# Editing an antibody Fv against a tautomerase family protein

The target was a tautomerase family protein: MPFTRITLRQGYSEAALHQISTLLQQALVAEFDVPEHDCFQVIEMLPAGQRVFDRHYLSGGRSDNFVLFQVTAGRPRTRQQKQRFYHSLCTTLQAEMAIDPDDVMIIIQFNSTEEWSFSGGRMLAQEEL

The starting Fv, with its heavy chain (HC) and light chain (LC) each numbered sequentially: VH: EVQLEQSGAELMKPGASVKISCKATGYTSTHLLLEWIKQRPGHSLEWIGEIKVETGKTYYNEKVKGKVTFTADASSNTAYMQLSSLTSEDSAVYYCARGRGLLGYWGQGTTLTVSS VL: DIELTQSPATLSVTPGDSVSLSCRASQSIDYDLHWYQQKSHESPRLLIKYAEILVSGIPSRFSGSGSGTDFTLSINSVETEDFGVYFCQQSRRRPFTFGGGTKLDIK

This is the structural model for those sequences.
Amino acid sequence: MPFTRITLRQGYSEAALHQISTLLQQALVAEFDVPEHDCFQVIEMLPAGQRVFDRHYLSGGRSDNFVLFQVTAGRPRTRQQKQRFYHSLCTTLQAEMAIDPDDVMIIIQFNSTEEWSFSGGRMLAQEEL
Amino acid sequence: EVQLEQSGAELMKPGASVKISCKATGYTSTHLLLEWIKQRPGHSLEWIGEIKVETGKTYYNEKVKGKVTFTADASSNTAYMQLSSLTSEDSAVYYCARGRGLLGYWGQGTTLTVSS
Amino acid sequence: DIELTQSPATLSVTPGDSVSLSCRASQSIDYDLHWYQQKSHESPRLLIKYAEILVSGIPSRFSGSGSGTDFTLSINSVETEDFGVYFCQQSRRRPFTFGGGTKLDIK
């Protein structure tokens, strides 16, 4: 049940955005044990003036192709799962889309089932994980 | 660069079993998912199923249920497909490919001939 | 299962002609449609991924378009090396399925 907000530059085609979404989902399935059809994402293409980021802070150099992934997940993952997730996502984005790993930033927030309501005003029950 | 190397051609009798291998080289991730595809002469490509090499988790096409068994050796990045109770309809070229449904890397194919 | 219908089954052309190959899905597959070329006695080769994204190393005379249920592979100015069979394939839902193929014959 992860939710991800993806923010990136303008100019991507719908097919390219679909590919980014697919690569993210595959990494979540593989490394975070997410069910394949448990996919909730918002993708936002923003003008240059609406994305403010340092070009060098903890990076070999960010370009205008900077991409931010903000993942919210309803149960914790281990240190190893997170390390593999960061690596897998960056590696596949580079291999499949030529996105520079130095342009990829990932933030993860973990919460619990009580912080989720998928529909109908119902709180998510623990056994539904 | 990922390369997939399959075992050689097989000539088998009806009723026998055969095991085809697919070894991935140049791959450094534990996230290896291998797909198996069948192509009979004059026919299109048919997806048989997949195996995640690290965990042994499998998905099979319903049409091959009971015919095919996948196994894997994670230490050697090798997947295996066993076909049982062979018939002439199993005569085909069998491919392995790497990807989750997007088949970017293909093995060279293994020709299986089942003759009576 | 999601069925893919390719047309035409065979297409005979002269080098230099431009052609379009059709693939129709039995239900929406968004952009999860990929195109492959298979030459005689060879493994299939991925040409176009996600309906319209040209794979690195594939000549720019190949292009793809479409989404949902109707997809097209186009070859601008066919060359003699382009003959073979072209398959579409969906990755939206297991079992993954292929179209029946379009054979491109060079006159």
């Amino acid at each position: 049940m992860p939710f991800t907000r993806i923010t990136l530059r303008q100019g991507y085609s719908e097919a390219a955005l679909h590919q980014i979404s697919t690569l993210l989902q595959q990494a979540l399935v593989a490394e975070f044990d997410v069910p394949e059809h448990d996919c909730f994402q918002v993708i936002e293409m923003l003008p240059a003036g609406q994305r403010v980021f340092d070009r060098h802070y903890l990076s070999g150099g960010r370009s205008d192709n900077f991409v931010l992934f903000q993942v919210t997940a309803g149960r914790p993952r281990t240190r190893q799962q997170k390390q593999r997730f960061y690596h897998s996502l960056c590696t596949t984005l580079q291999a499949e889309m030529a996105i520079d790993p130095d342009d990829v930033m990932i933030i993860i927030q973990f919460n619990s089932t009580e912080e989720w309501s998928f529909s109908g005003g119902r709180m998510l029950a623990q056994e539904e994980l | 660069e990922v390369q997939l190397e399959q075992s050689g051609a097989e000539l088998m009798k009806p009723g026998a079993s055969v095991k085809i291998s697919c070894k991935a080289t140049g791959y450094t991730s534990t996230h290896l998912l291998l797909e198996w595809i069948k192509q009979r002469p004059g026919h299109s490509l048919e997806w048989i199923g997949e195996i995640k090499v690290e965990t042994g988790k499998t998905y099979y096409n319903e049409k091959v249920k009971g015919k095919v068994t996948f196994t894997a050796d994670a230490s050697s990045n090798t997947a295996y497909m066993q076909l049982s109770s062979l018939t002439s309809e199993d005569s085909a070229v069998y491919y392995c490919a790497r990807g989750r449904g997007l088949l970017g890397y293909w093995g060279q194919g293994t020709t299986l001939t089942v003759s009576s | 299962d999601i069925e893919l219908t390719q047309s035409p089954a065979t297409l005979s052309v002269t080098p230099g002609d431009s052609v379009s190959l059709s693939c129709r899905a039995s239900q929406s597959i968004d952009y999860d449609l990929h195109w492959y070329q298979q030459k005689s006695h060879e493994s299939p080769r991925l040409l176009i991924k996600y309906a319209e994204i040209l794979v690195s190393g594939i000549p720019s005379r190949f292009s793809g378009s479409g989404s949902g249920t109707d997809f097209t592979l186009s070859i601008n100015s066919v060359e003699t090396e382009d003959f073979g069979v072209y398959f579409c394939q969906q990755s939206r839902r297991r079992p993954f399925t292929f179209g029946g193929g379009t054979k491109l014959d060079i006159k």

All structures and outcomes here are a model's predictions, plausible but never checked by experiment.

## HC Thr30Trp + LC Asp32His

The first mutant altered the starting design by HC Thr30Trp + LC Asp32His, and its predicted grip on the target loosened sharply. In CDR-L1, Asp32 had packed against and hydrogen-bonded to target His18, while Thr30 in CDR-H1 had no steady contact. Losing a carboxylate suited to histidine may have hurt, as may the bulky tryptophan, but the mutant could not be placed reliably on the target. The starting design remained the parent, the best so far and the base for further edits.

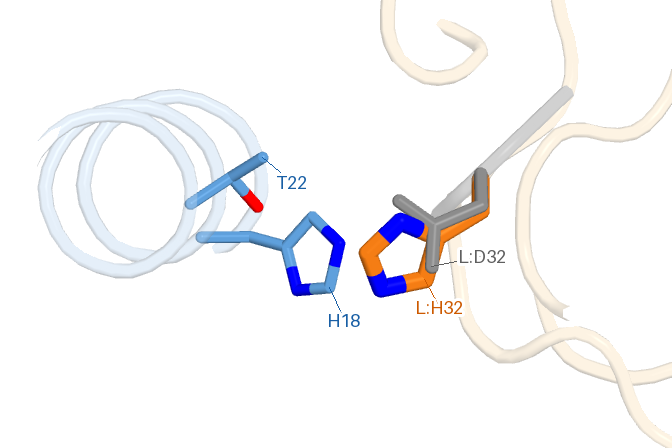
LC Asp32His, laid onto the parent's pose near target His18 and Thr22, with the old side chain gray, the new one orange and target residues blue. The close-ups each come from a single predicted structure, whose polar contacts are dashed; the discussion ignores those that don't recur across predictions.

## LC Tyr50Asn

With LC Tyr50Asn, predicted binding fell steeply. This CDR-L2 tyrosine had lain against target His18, Gln19 and Thr22, a helical patch that a broad ring can cover. The small, polar asparagine probably could not replace that packing, and the model found no convincing binding mode. Tyr50 stayed.

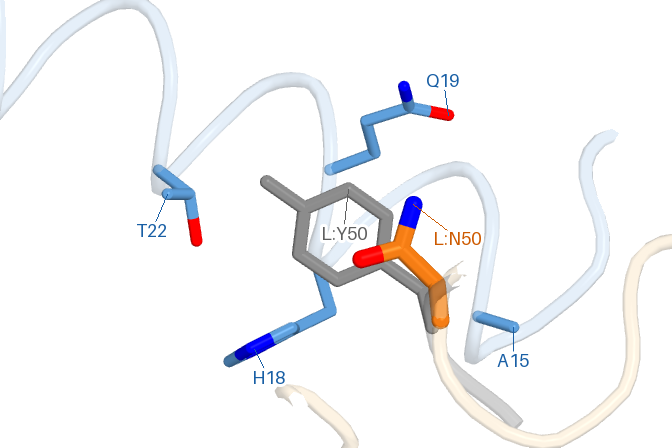
LC Tyr50Asn with target Ala15, His18, Gln19 and Thr22.

## HC Lys52Arg

Under HC Lys52Arg, computed affinity held about steady. Both side chains are long and positively charged, and each only grazed target Ala30 from CDR-H2. The parent was unchanged.

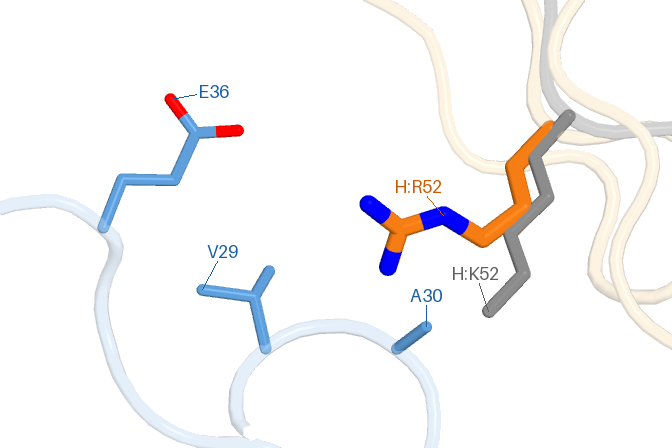
HC Lys52Arg with target Val29, Ala30 and Glu36.

## HC Lys52Arg + HC Arg100Pro

According to the prediction, the HC Lys52Arg + HC Arg100Pro mutant bound better than the parent. Arg52 again only brushed target Ala30. In CDR-H3, proline kept Arg100's packing on target Gln26 but gave up its salt bridge to target Glu36. Elsewhere, HC Arg98 gained a salt bridge to target Glu96, and LC Ile53 lost its packing on target Gln19.

Since Lys52Arg alone had been neutral, the proline made the difference, at least alongside Arg52. Its ring restricts the backbone and may have settled the loop in a useful shape. Both edits were carried forward.

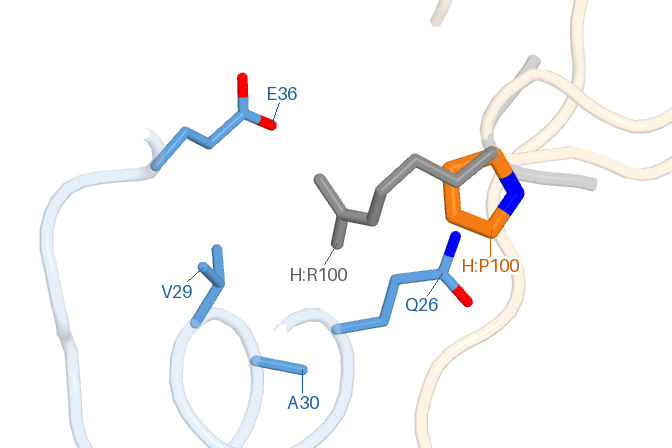
HC Arg100Pro with target Gln26, Val29, Ala30 and Glu36.

## LC Arg94Asn

Think of LC Arg94Asn as a predicted downgrade to binding. From CDR-L3, Arg94 had formed a salt bridge with Glu36 in a target loop, which the shorter, neutral asparagine scarcely reached. With HC Arg100 already gone, that charge pairing probably mattered, and Arg94 stayed.

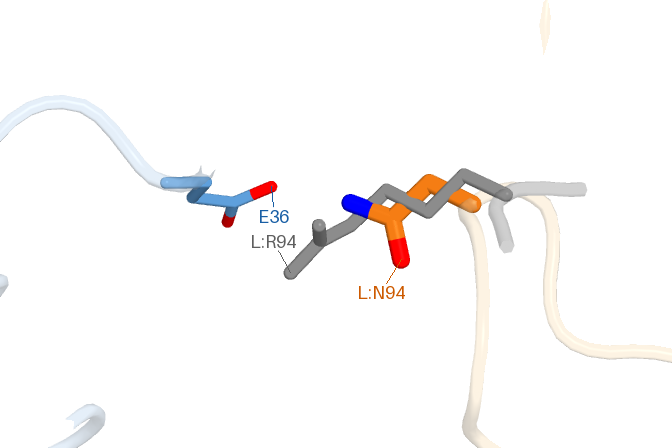
LC Arg94Asn with target Glu36.

## HC Leu102Val + LC Tyr50Ile

HC Leu102Val + LC Tyr50Ile greatly loosened the modelled grip. Leu102 in CDR-H3 had only skimmed target Glu96, whereas Tyr50 had covered target His18, Gln19 and Thr22. Isoleucine is hydrophobic but lacks a flat face. As with asparagine there, no reliable pose emerged, which cast suspicion on the lost ring without clearing the valine. Neither edit was kept.

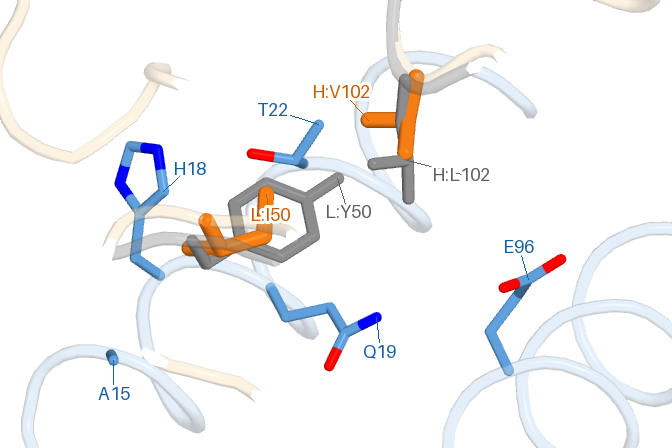
LC Tyr50Ile and HC Leu102Val with target Ala15, His18, Gln19, Thr22 and Glu96.

## HC Leu33Tyr

What happened with HC Leu33Tyr was that predicted binding went up. The CDR-H1 leucine had made no steady contact, and tyrosine only just reached target Ala30. The larger changes were at HC Arg52, which now packed on Ala30, hydrogen-bonded to its backbone and formed a salt bridge with target Glu31.

Meanwhile, HC His31 lost a hydrogen bond to target Glu31, and HC Glu54 lost a salt bridge to target Arg84. The ring may have helped indirectly, by positioning the arginine. This mutant became the parent.

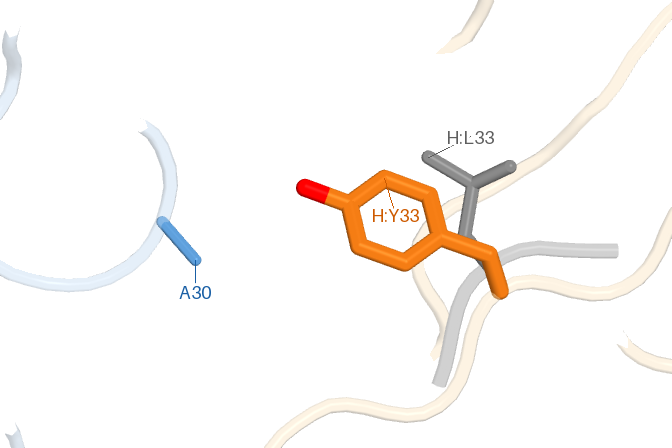
HC Leu33Tyr with target Ala30.

## LC Ile53Val + LC Arg92Tyr

Under LC Ile53Val + LC Arg92Tyr, computed affinity dropped a long way. Ile53 in CDR-L2 had packed on target Ala15, but valine, one carbon smaller, only grazed Ala15 and Gln19. In CDR-L3, Arg92's faint contact with target His18 disappeared with tyrosine. These small losses did not readily explain so large a fall, and both edits were dropped.

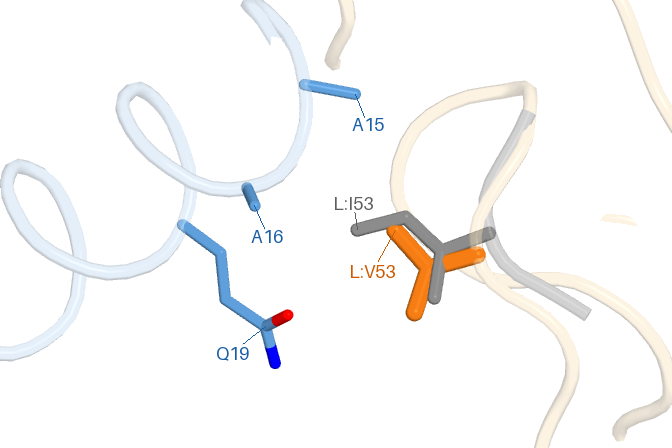
LC Ile53Val with target Ala15, Ala16 and Gln19.

## HC Thr30Tyr + HC His31Tyr

The HC Thr30Tyr + HC His31Tyr mutant was predicted to bind better than the parent. In that parent, Thr30 had packed on target His87 and Ser88, His31 had packed on target Ala30, and both had hydrogen-bonded to Ser88.

Those bonds disappeared. Tyr30 instead packed on target Arg84 and His87 and hydrogen-bonded to Arg84 through its own backbone, while Tyr31 lay against target Ala30 and Ser88. Broad rings across these helices apparently outweighed the costs, which included HC Arg52 losing its salt bridge to target Glu31 and sitting near the like-charged Arg84. Neither tyrosine could take sole credit, and both were carried forward.

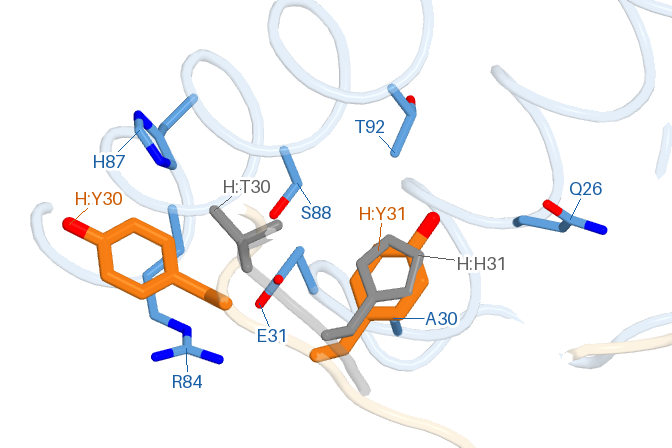
HC His31Tyr and HC Thr30Tyr with target Gln26, Ala30, Glu31, Arg84, His87, Ser88 and Thr92.

## LC Tyr50Ile + LC Glu52Phe

LC Tyr50Ile + LC Glu52Phe amounted to a severe downgrade in predicted binding. Tyr50 had rested on target His18, Gln19 and Thr22, and Glu52 on target Ala15. Once again, a mutant without Tyr50 had no dependable pose. A ring two positions along CDR-L2 offered no rescue, though its own effect was unknown. The parent stood.

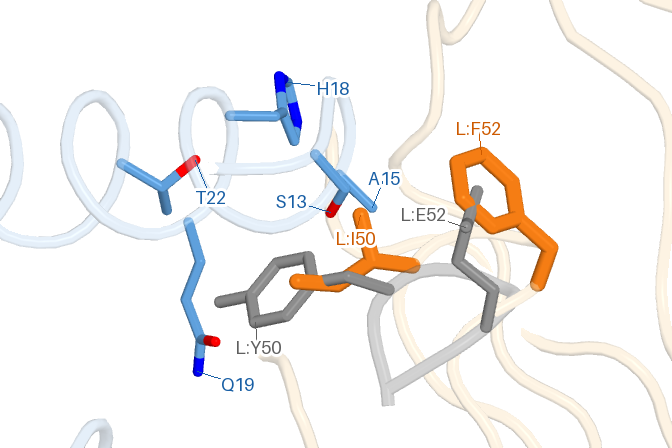
LC Tyr50Ile and LC Glu52Phe with target Ser13, Ala15, His18, Gln19 and Thr22.

## HC Tyr31His + HC Leu102Phe

The parent was altered by HC Tyr31His + HC Leu102Phe, and its predicted hold weakened greatly. Histidine kept the packing on target Ala30 and Ser88 and added hydrogen bonds to target Glu31 and Ser88. Phenylalanine packed on target Glu96, which leucine had hardly reached, and HC Arg52 regained its salt bridge to target Glu31.

However, HC Tyr30 lost its backbone hydrogen bond to target Arg84, and HC Arg52 its packing on Ala30. The new contacts may have come at the expense of overall fit. Both edits were discarded.

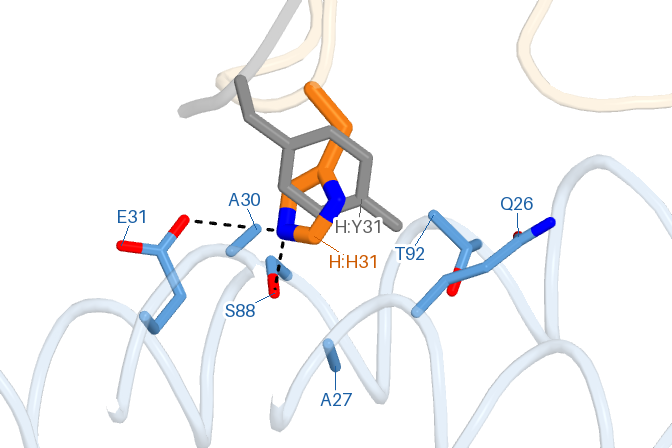
HC Tyr31His with target Gln26, Ala27, Ala30, Glu31, Ser88 and Thr92.

## HC Pro100His + LC Tyr31Gln

With HC Pro100His + LC Tyr31Gln, modelled binding went far down. LC Tyr31 in CDR-L1 had hydrogen-bonded to target Glu14 and packed on Glu14, Ala15 and His18, of which glutamine kept only Ala15. His100 retained the packing on target Gln26 and added a backbone hydrogen bond to it.

Among other shifts, HC Tyr30 lost its bond to target Arg84, and LC Lys49 its salt bridge to target Glu96. Losing the tyrosine's coverage, the proline's rigidity or both could have been responsible. Neither edit was kept.

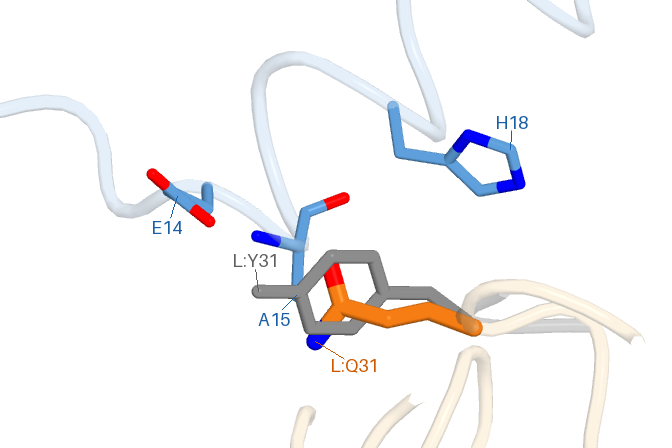
LC Tyr31Gln with target Glu14, Ala15 and His18.

## LC Ile53Val

Under LC Ile53Val alone, predicted affinity went down. Packing on target Ala15 again faded to light contact with Ala15 and Gln19, although HC Tyr31 gained packing on target Gln26. Alanine protrudes so little that isoleucine's extra reach was probably needed, and Ile53 stayed. The milder loss suggested that LC Arg92Tyr had added harm earlier, though on a different parent.

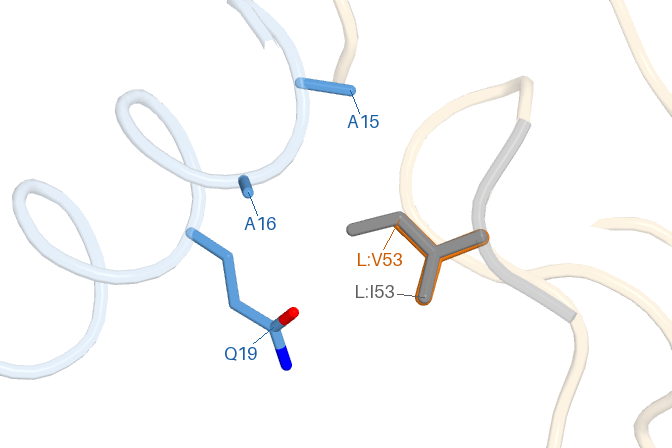
LC Ile53Val with target Ala15, Ala16 and Gln19.

## HC Tyr31Ser + LC Ile53Val

According to the prediction, the HC Tyr31Ser + LC Ile53Val mutant bound far worse than the parent. Valine behaved as before, so the deeper loss pointed to serine. It traded the ring's packing on target Ala30 and Ser88 for a hydrogen bond to target Glu31, apparently a poor exchange, and HC Tyr30 again lost its bond to target Arg84. The parent was retained.

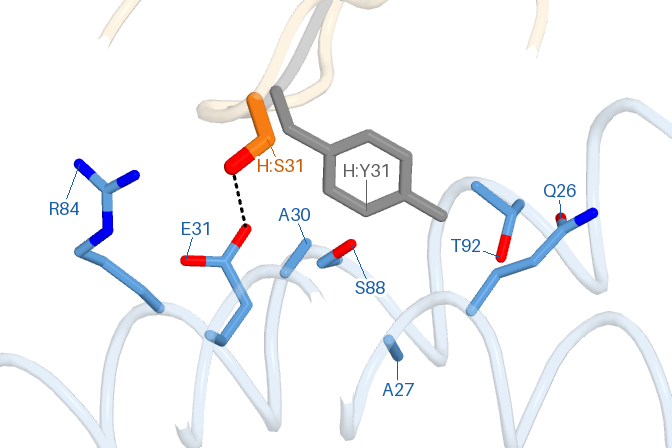
HC Tyr31Ser with target Gln26, Ala27, Ala30, Glu31, Arg84, Ser88 and Thr92.

## HC Ser29Thr + HC Tyr31Glu

Think of HC Ser29Thr + HC Tyr31Glu as a step down in expected binding. In CDR-H1, threonine packed on target Thr91, where serine had only brushed Ser88, Thr91 and Thr92. Glutamate kept the packing on target Ala30 and hydrogen-bonded to Ser88, but placed a negative charge near target Glu31.

Salt bridges returned between HC Arg52 and target Glu31 and between HC Glu54 and target Arg84. Yet HC Tyr30 lost its bond to Arg84, as it had whenever HC Tyr31 was replaced, suggesting that the tyrosines worked together. Neither edit was adopted.

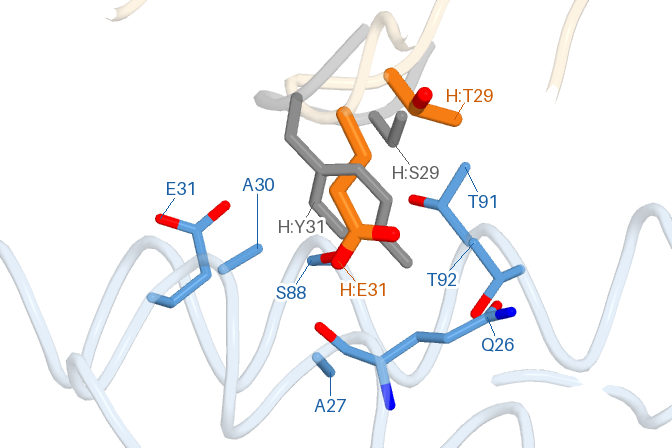
HC Tyr31Glu and HC Ser29Thr with target Gln26, Ala27, Ala30, Glu31, Ser88, Thr91 and Thr92.

## The best design

The best design carried HC Thr30Tyr + HC His31Tyr + HC Leu33Tyr + HC Lys52Arg + HC Arg100Pro, with the LC unchanged. It had a confidently modelled interface and was predicted to bind far better than the starting Fv.

Its sequence was: VH: EVQLEQSGAELMKPGASVKISCKATGYTSYYLYLEWIKQRPGHSLEWIGEIRVETGKTYYNEKVKGKVTFTADASSNTAYMQLSSLTSEDSAVYYCARGPGLLGYWGQGTTLTVSS VL: DIELTQSPATLSVTPGDSVSLSCRASQSIDYDLHWYQQKSHESPRLLIKYAEILVSGIPSRFSGSGSGTDFTLSINSVETEDFGVYFCQQSRRRPFTFGGGTKLDIK

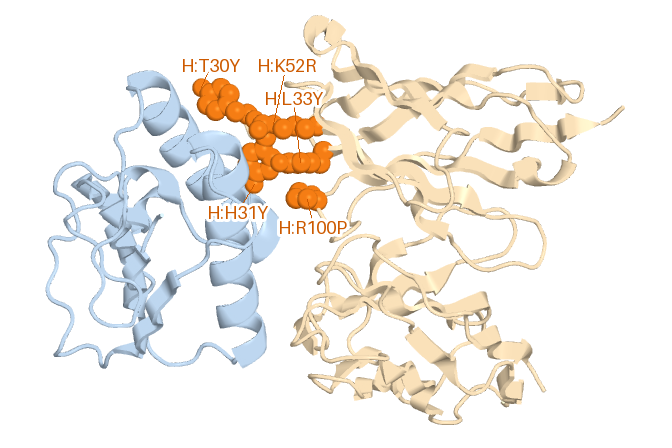
The final complex, with the target pale blue, the binder pale orange and side chains that differ from the start as orange spheres.

## What this target wants from a binder

The predictions favor aromatic rings across the target's helices. On the LC, that means Tyr50 over target His18, Gln19 and Thr22, and Tyr31 over target Glu14, Ala15 and His18, supported by Asp32 at His18 and Ile53 at Ala15. On the HC, they favor Tyr30 against target Arg84 and His87, Tyr31 against target Ala30 and Ser88, and Tyr33 together with Arg52 near Ala30. Compact, rigid HC Pro100 suits the site at target Gln26.

Positive side chains complement the target's acidic residues: LC Arg94 at Glu36, and HC Arg98 and the framework's LC Lys49 at Glu96.

The predictions argue against replacing LC Tyr50, shortening LC Ile53, swapping LC Arg94 for a short neutral residue, or trading HC Tyr31 for a smaller polar or acidic one. Extra hydrogen bonds and salt bridges did not by themselves improve predicted binding, and repeatedly failed to make up for a lost tyrosine.